Biochemist: The target is the archaeal 50S ribosomal protein L38e: MPREIFDEEKFLELSEHAYHCRVKRLKDEVKLKLRTKKTLYTFKTDPGKAETLLKNIGCDVIELK

The starting nanobody, numbered sequentially along its chain, is: EVQLVESGGGLVQPGGSLRLSCAASGFTISDYVMAWYRQAPGKGRELVAGITTVGVTYYADSVKGRFTISRDNAKNTLYLQMNSLRPEDTAVYYCAARDAGYYGGRRYTHWGQGTLVTVSS

The two are predicted to dock like this:
């Protein structure tokens, strides 16, 4: 079951264990989806914050079309 | 030439403190995500703490509240303050750097040789 996370620091920590992060870009929002073994974590943010997080992310990134 | 050199490990009693240092050369640590990993005998390496290019810190649950990662950009040095040490913290601690700025290959490409921390009665 997907879980939403709201804490940037938790997102970064989880990214070190995730298989990958899927990036879904919407009009004014970016969804960053960390796939771990058991759980899909979703972090919703603005495009500027998303770029900073992806620059520092601890797993591979997959951009969704 | 890129190098990461850890220091500050040793033998300490439970409840004690140590401060680990990691001196970097050949690159600027503020351009990288810097992290501490540790490896206990017979186990895989595990994340201890990380610090992003903009200074956001994150920690493994097992060390939150006891360990603090920091850096001194002027000295190009990464630190780990370890307080309230427990026997399960016994491990070789590694300083590591991973690339920032591209969306591929999130591997730690630079590693130190490690410093041994032993927490024992």
């Amino acid at each position: 079951m997907p879980r939403e996370i709201f804490d940037e620091e938790k997102f970064l920590e989880l990214s070190e264990h995730a298989y990958h992060c899927r990036v879904k870009r919407l009009k004014d929002e970016v969804k960053l989806k960390l796939r771990t073994k058991k759980t899909l974590y979703t972090f919703k943010t603005d495009p500027g914050k998303a770029e900073t997080l992806l620059k520092n992310i601890g797993c591979d990134v997959i951009e969704l079309k | 030439e890129v190098q990461l050199v850890e220091s500050g490990g040793g033998l300490v009693q439970p409840g004690g403190s140590l401060r680990l240092s990691c001196a970097a050369s050949g690159f600027t640590i503020s351009d990288y995500v810097m992290a501490w990993y540790r490896q206990a005998p017979g186990k895989g390496r595990e994340l201890v703490a990380g610090i992003t290019t903009v200074g956001v810190t994150y920690y493994a649950d097992s060390v939150k509240g006891r360990f603090t990662i920091s850096r001194d950009n002027a000295k190009n040095t990464l630190y780990l303050q370890m307080n309230s040490l427990r026997p399960e913290d016994t491990a070789v601690y590694y300083c590591a750097a991973r690339d920032a700025g591209y969306y591929g290959g999130r591997r730690y490409t630079h590693w130190g040789q490690g410093t041994l921390v032993t927490v024992s009665s």

Structural biologist: Every structure and binding effect we discuss is a prediction, not a measurement.

Biochemist: The first step changes the nanobody's Arg98 to Met and Tyr103 to His, both in CDR3. Arg98 forms a salt bridge with target Glu16 and hydrogen bonds to the backbone of target Asn56 and Ile57; Tyr103 has no steady contact. Is the pair deleterious to binding?

Structural biologist: Yes, it is predicted to be severely deleterious, with no reliable binding pose. Methionine cannot replace arginine's charge or hydrogen bonds, a plausible cause, though His103 may contribute.

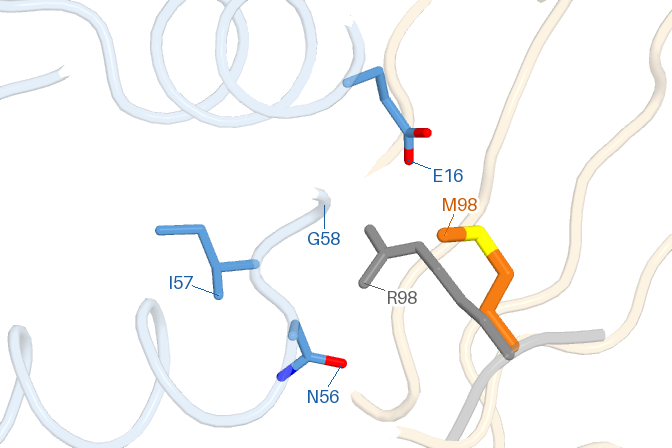
Arg98 to Met, overlaid on the parent pose, with the old side chain gray, the new one orange, and target Glu16, Asn56 and Ile57 blue. Throughout, dashed lines are the polar contacts of just the one model drawn; only those that persist from model to model count as bonds in the text.

Biochemist: Val56 in CDR2 rests against target Leu12. If we change Val56 to Thr, do we lose affinity?

Structural biologist: No, we gain predicted affinity, and Thr56 enters the parent sequence. It still meets Leu12, and its hydroxyl may better suit the acidic helix surface around that leucine.

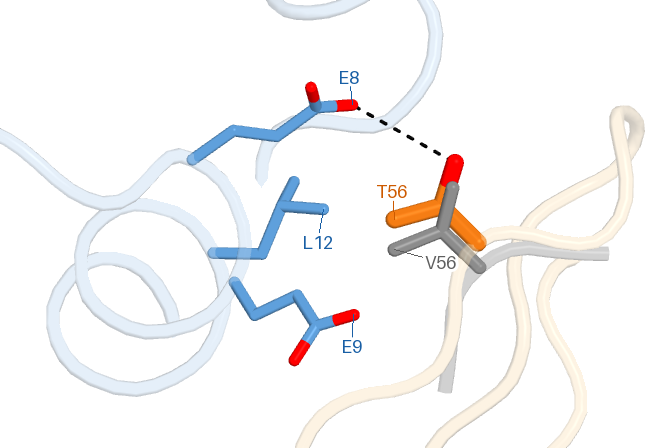
Val56 to Thr, beside target Glu8, Glu9 and Leu12.

Biochemist: Its neighbor Thr57 only grazes target Glu9. Is binding preserved in the Thr57 to Ala variant?

Structural biologist: Yes, essentially preserved in the prediction, and the parent sequence stays. Alanine also grazes Glu9, which binder Thr56 now contacts. The side chain at 57 seems to contribute little.

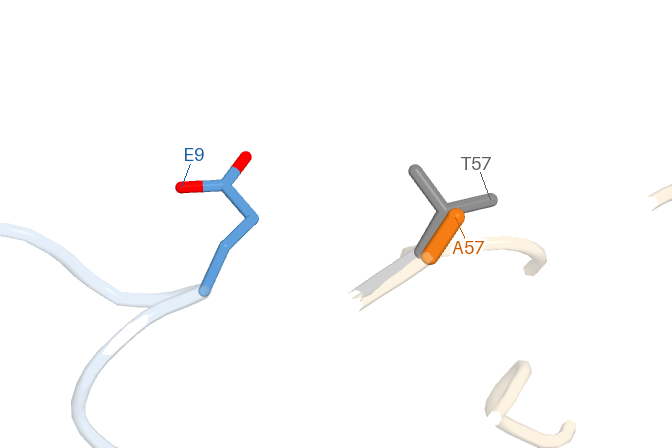
Thr57 to Ala, near target Glu9.

Biochemist: Next come Thr56 to Val and, in CDR3, Gly101 to Thr. Thr56 contacts target Leu12, and Gly101 hydrogen bonds to target Lys55, backbone to backbone. Does this leave binding intact?

Structural biologist: No, it impairs predicted binding. Val56 lies against target Glu8 and Leu12, but Thr101 loses the backbone bond, and binder Tyr102 loses its hydrogen bond to target Glu51. Valine is already the poorer choice at 56, and replacing glycine may also distort CDR3.

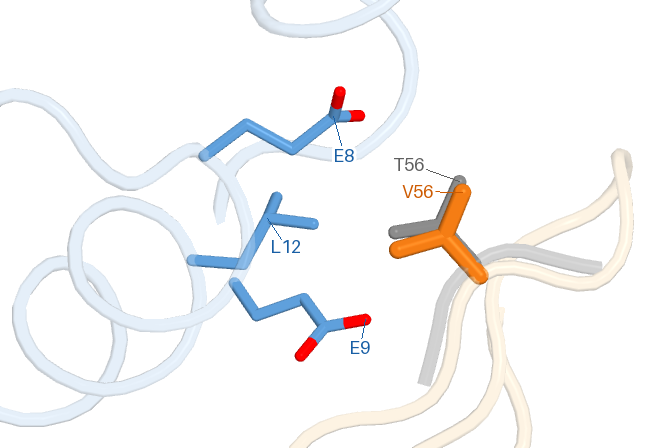
Thr56 to Val, beside target Glu8, Glu9 and Leu12.

Biochemist: Tyr58 in CDR2 lies along target Glu9, Leu12, Glu13 and Glu16. Tyr108 in CDR3 also touches Glu16, and both hydrogen bond to it. Is Tyr58 to Trp with Tyr108 to Trp deleterious?

Structural biologist: Yes, predicted binding falls sharply, and no dependable complex emerges. Tryptophan is bulkier and lacks the hydroxyl that suits a carboxylate, so either substitution could be responsible.

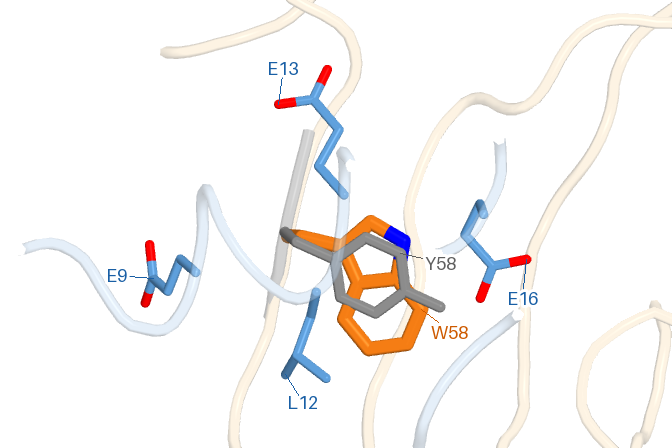
Tyr58 to Trp, with target Glu9, Leu12, Glu13 and Glu16.

Biochemist: If we change only Arg98 to Gly, at the residue linking target Glu16 to the Asn56 and Ile57 backbone, do we lose affinity?

Structural biologist: Yes, computed affinity falls steeply, and the pose becomes uncertain. This step isolates Arg98, whose long, charged side chain probably ties those parts of the site together.

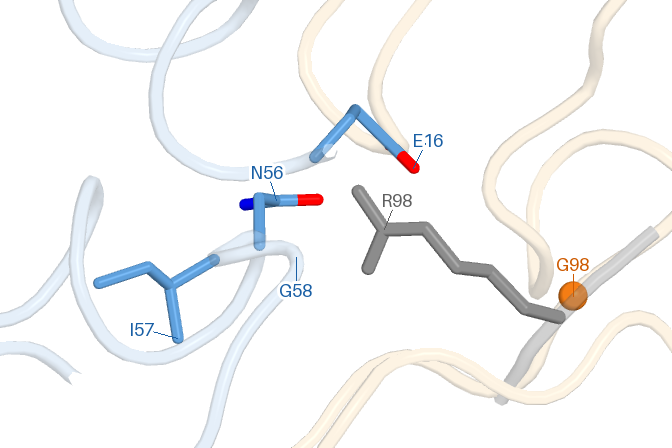
Arg98 to Gly, with target Glu16, Asn56 and Ile57.

Biochemist: Val33 in CDR1 contacts target Asn56. Arg106 in CDR3 lies along target Ile57, Gly58 and Cys59, hydrogen bonding to the backbone of Leu54, Ile57 and Cys59. Is binding preserved with Val33 to Ile and Arg106 to Trp?

Structural biologist: No, it's greatly reduced in the prediction, with no settled pose. Tryptophan may fail to satisfy those backbone carbonyls, or isoleucine may crowd Asn56.

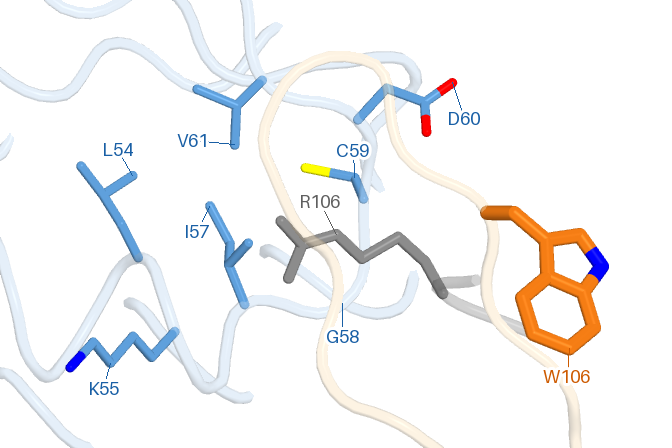
Arg106 to Trp, overlaid on the parent pose beside target Leu54 through Val61.

Biochemist: Val54 in CDR2 touches the target's Thr52, while binder Arg98 holds its salt bridge and backbone bonds. Does Val54 to His with Arg98 to Val leave binding intact?

Structural biologist: No, it badly impairs modelled binding, and the nanobody cannot be placed reliably. Losing arginine could explain that alone, so the histidine's effect is unknown.

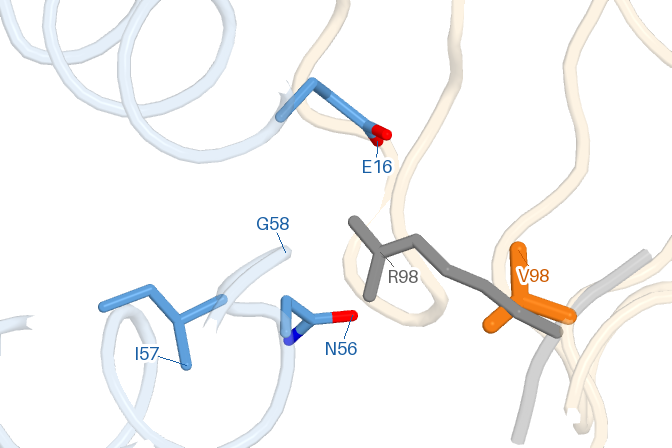
Arg98 to Val, overlaid on the parent pose near target Glu16, Asn56 and Ile57.

Biochemist: The nanobody's own Thr52, in CDR2, sits against target Leu12 and Asn56, and its Thr56 against Leu12. Is Thr52 to Gly with Thr56 to Asn deleterious?

Structural biologist: Yes, strongly so by prediction, leaving no trustworthy pose. Both substitutions remove a small, branched side chain, which may strip the cover from hydrophobic Leu12.

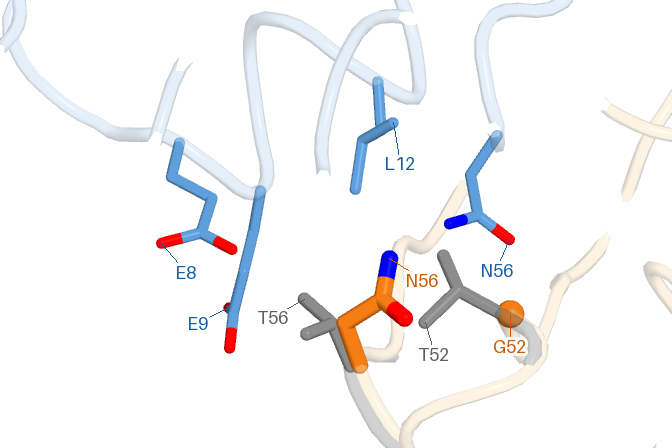
Thr52 to Gly and Thr56 to Asn, overlaid on the parent pose with target Glu8, Glu9, Leu12 and Asn56.

Biochemist: Thr53 in CDR2 hydrogen bonds to target Asn56 through both backbone and side chain; Arg107 in CDR3 has no steady contact. If we change Thr53 to Val and Arg107 to Lys, do we lose affinity?

Structural biologist: Yes, expected affinity falls a long way. Val53 keeps only the backbone bond, Lys107 makes no steady contact, and binder Tyr102 loses its bond to target Glu51. The missing hydroxyl is the likelier cause, though this step doesn't isolate it.

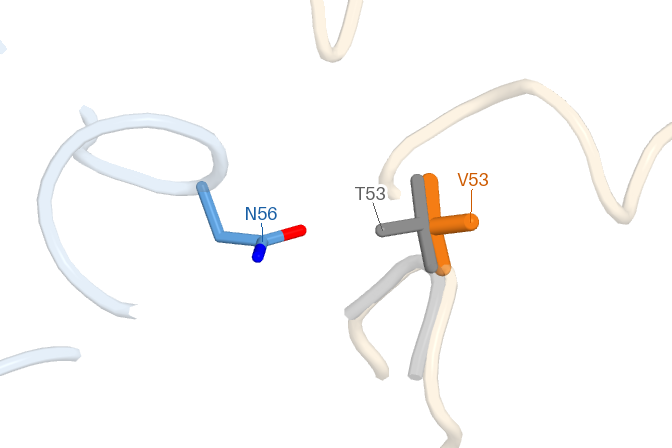
Thr53 to Val, beside target Asn56.

Biochemist: Is binding preserved with Arg98 to Tyr, which puts an aromatic ring where arginine meets target Glu16, Asn56 and Ile57?

Structural biologist: No, predicted binding is much reduced, without a convincing pose. Tyrosine can donate a hydrogen bond, but apparently cannot stand in for a flexible, positive side chain.

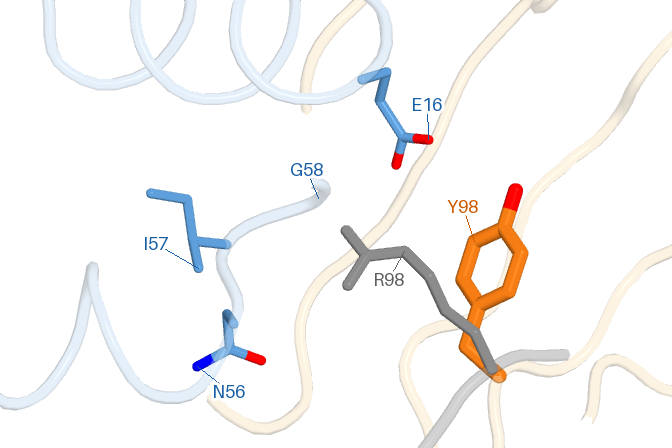
Arg98 to Tyr, overlaid on the parent pose near target Glu16, Asn56 and Ile57.

Biochemist: Binder Thr53 and Arg98 both hydrogen bond to target Asn56. Does Thr53 to His with Arg98 to Gln leave binding intact?

Structural biologist: No, computed binding is severely impaired, and the pose is unresolved. Glutamine is polar but cannot form the salt bridge to target Glu16, and histidine may fit poorly beside Asn56.

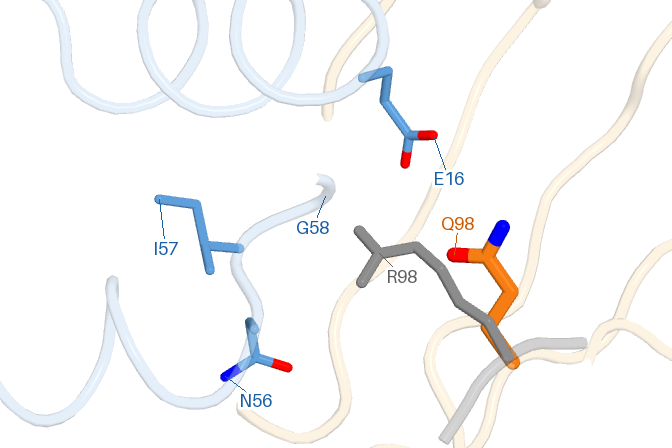
Arg98 to Gln, overlaid on the parent pose near target Glu16, Asn56 and Ile57.

Biochemist: Neither Tyr32 in CDR1 nor Asp99 in CDR3 touches the target consistently. Is Tyr32 to Asn with Asp99 to Glu deleterious?

Structural biologist: No, it is predicted to be advantageous, and both substitutions join the parent sequence. Neither new residue makes a steady contact, so the contacts don't explain the gain.

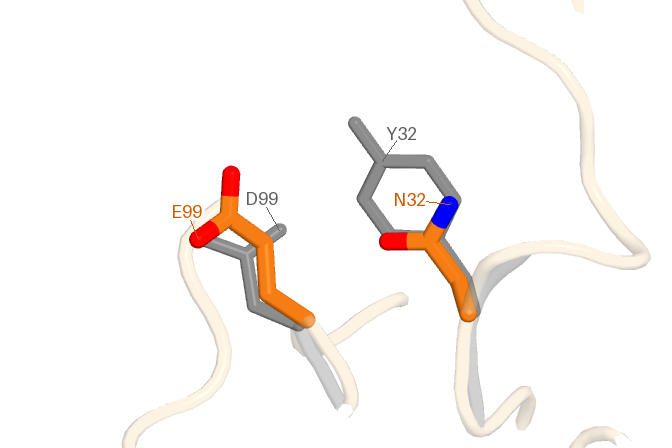
Tyr32 to Asn and Asp99 to Glu, with no target residue close enough to draw.

Biochemist: In CDR3, Ala100 brushes target Lys55 and Asn56, and Gly105 brushes target Asp60. If we change Ala100 to Tyr and Gly105 to Tyr, do we lose affinity?

Structural biologist: Yes, modelled affinity drops heavily. Tyr100 settles against Lys55 and Tyr105 still only skims Asp60, while binder Tyr108 loses its hydrogen bond and packing with target Glu16. The added rings may push the loop out of position.

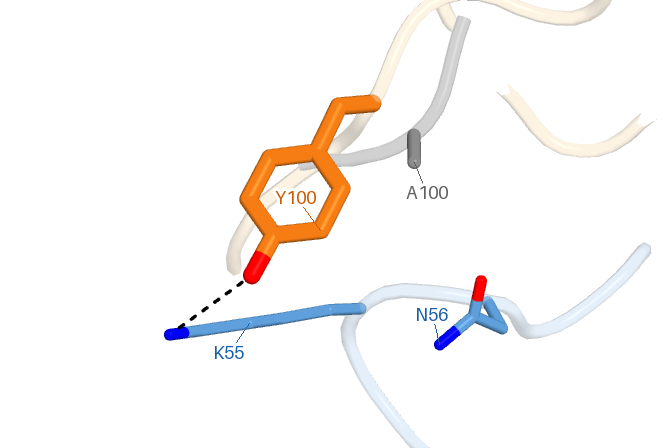
Ala100 to Tyr, beside target Lys55 and Asn56.

Biochemist: Binder Tyr58 lies along the target helix and hydrogen bonds to Glu16, the salt bridge partner of binder Arg98. Is binding preserved with Tyr58 to Phe and Arg98 to Tyr?

Structural biologist: No, it's predicted to be far weaker, with no clear pose. Tyr98 does that by itself, so we can't judge the cost of removing the Tyr58 hydroxyl.

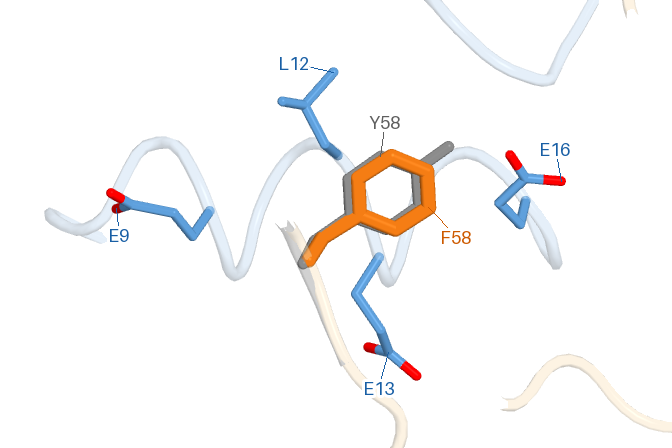
Tyr58 to Phe, overlaid on the parent pose with target Glu9, Leu12, Glu13 and Glu16.

Biochemist: Binder Thr57 grazes target Glu9, and binder Arg107 has no steady partner. Does Thr57 to Ala with Arg107 to Lys leave binding intact?

Structural biologist: Yes, and it improves predicted binding, so both enter the parent sequence. Their contacts are unchanged and offer no explanation. Ala57 alone is neutral in an earlier parent, which suggests Lys107 or the combination matters. It also points further toward Val53 as the problem in the earlier pairing with Lys107.

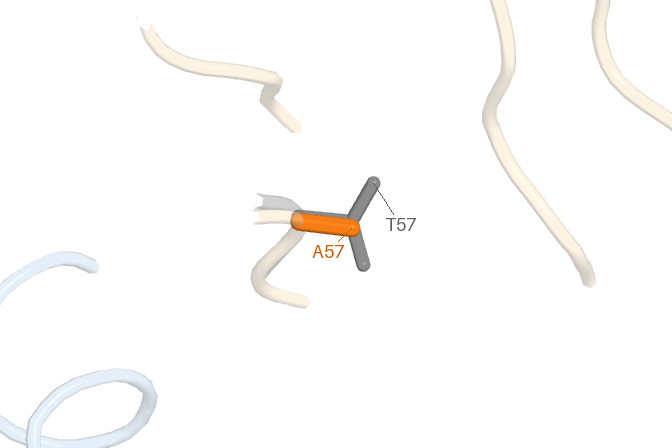
Thr57 to Ala, with no target residue near enough to show.

Biochemist: Binder Gly105 now hydrogen bonds to target Cys59, backbone to backbone. Is Gly105 to Asp deleterious?

Structural biologist: Yes, highly deleterious in the prediction. Asp105 has no steady contact, and binder Thr52, Val54 and Thr56 lose their packing against target Leu12, Thr52 and Glu8, respectively. The loop may need glycine's backbone freedom, and target Asp60 may repel the new carboxylate.

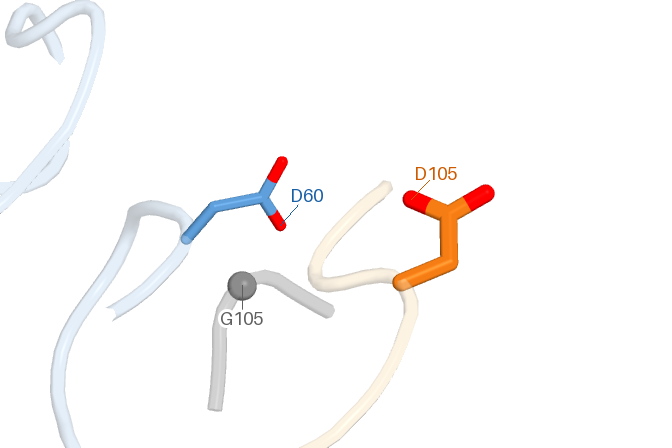
Gly105 to Asp near target Asp60, with the parent nanobody overlaid on the new pose.

Biochemist: Which sequence is best overall?

Structural biologist: The one carrying Tyr32 to Asn, Val56 to Thr, Thr57 to Ala, Asp99 to Glu and Arg107 to Lys. It has a confidently modelled interface and is predicted to bind far better than the start: EVQLVESGGGLVQPGGSLRLSCAASGFTISDNVMAWYRQAPGKGRELVAGITTVGTAYYADSVKGRFTISRDNAKNTLYLQMNSLRPEDTAVYYCAAREAGYYGGRKYTHWGQGTLVTVSS

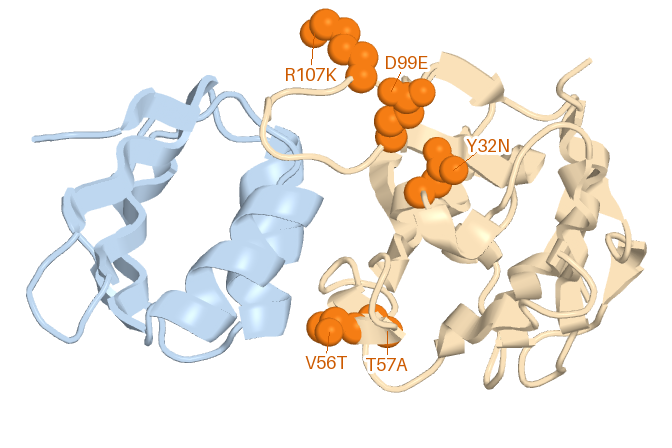
The final complex, with the target pale blue, the nanobody pale orange and side chains that differ from the start as orange spheres.

Biochemist: What does this target want from a binder?

Structural biologist: The predictions most clearly favor arginine at binder position 98, pairing with target Glu16 while reaching the target backbone at Asn56 and Ile57. Binder Tyr58 and Tyr108 add hydroxyls around Glu16. In CDR2, the favored residues are small threonines: 52 and 56 against target Leu12, and 53 hydrogen bonding to target Asn56. In CDR3, glycines at 101 and 105 let the backbone meet target Lys55 and Cys59, while binder Tyr102 bonds to target Glu51. Framework Asp61 and Lys64 add salt bridges to target Lys10 and Asp7, though no step tests them.

The predictions disfavor replacing Arg98 or putting aspartate at 105. With less certainty, because the evidence comes from paired substitutions, they also disfavor tryptophan at 58, 106 or 108, added bulk at 100, 101 or 105, and giving up the threonines at 52 and 53.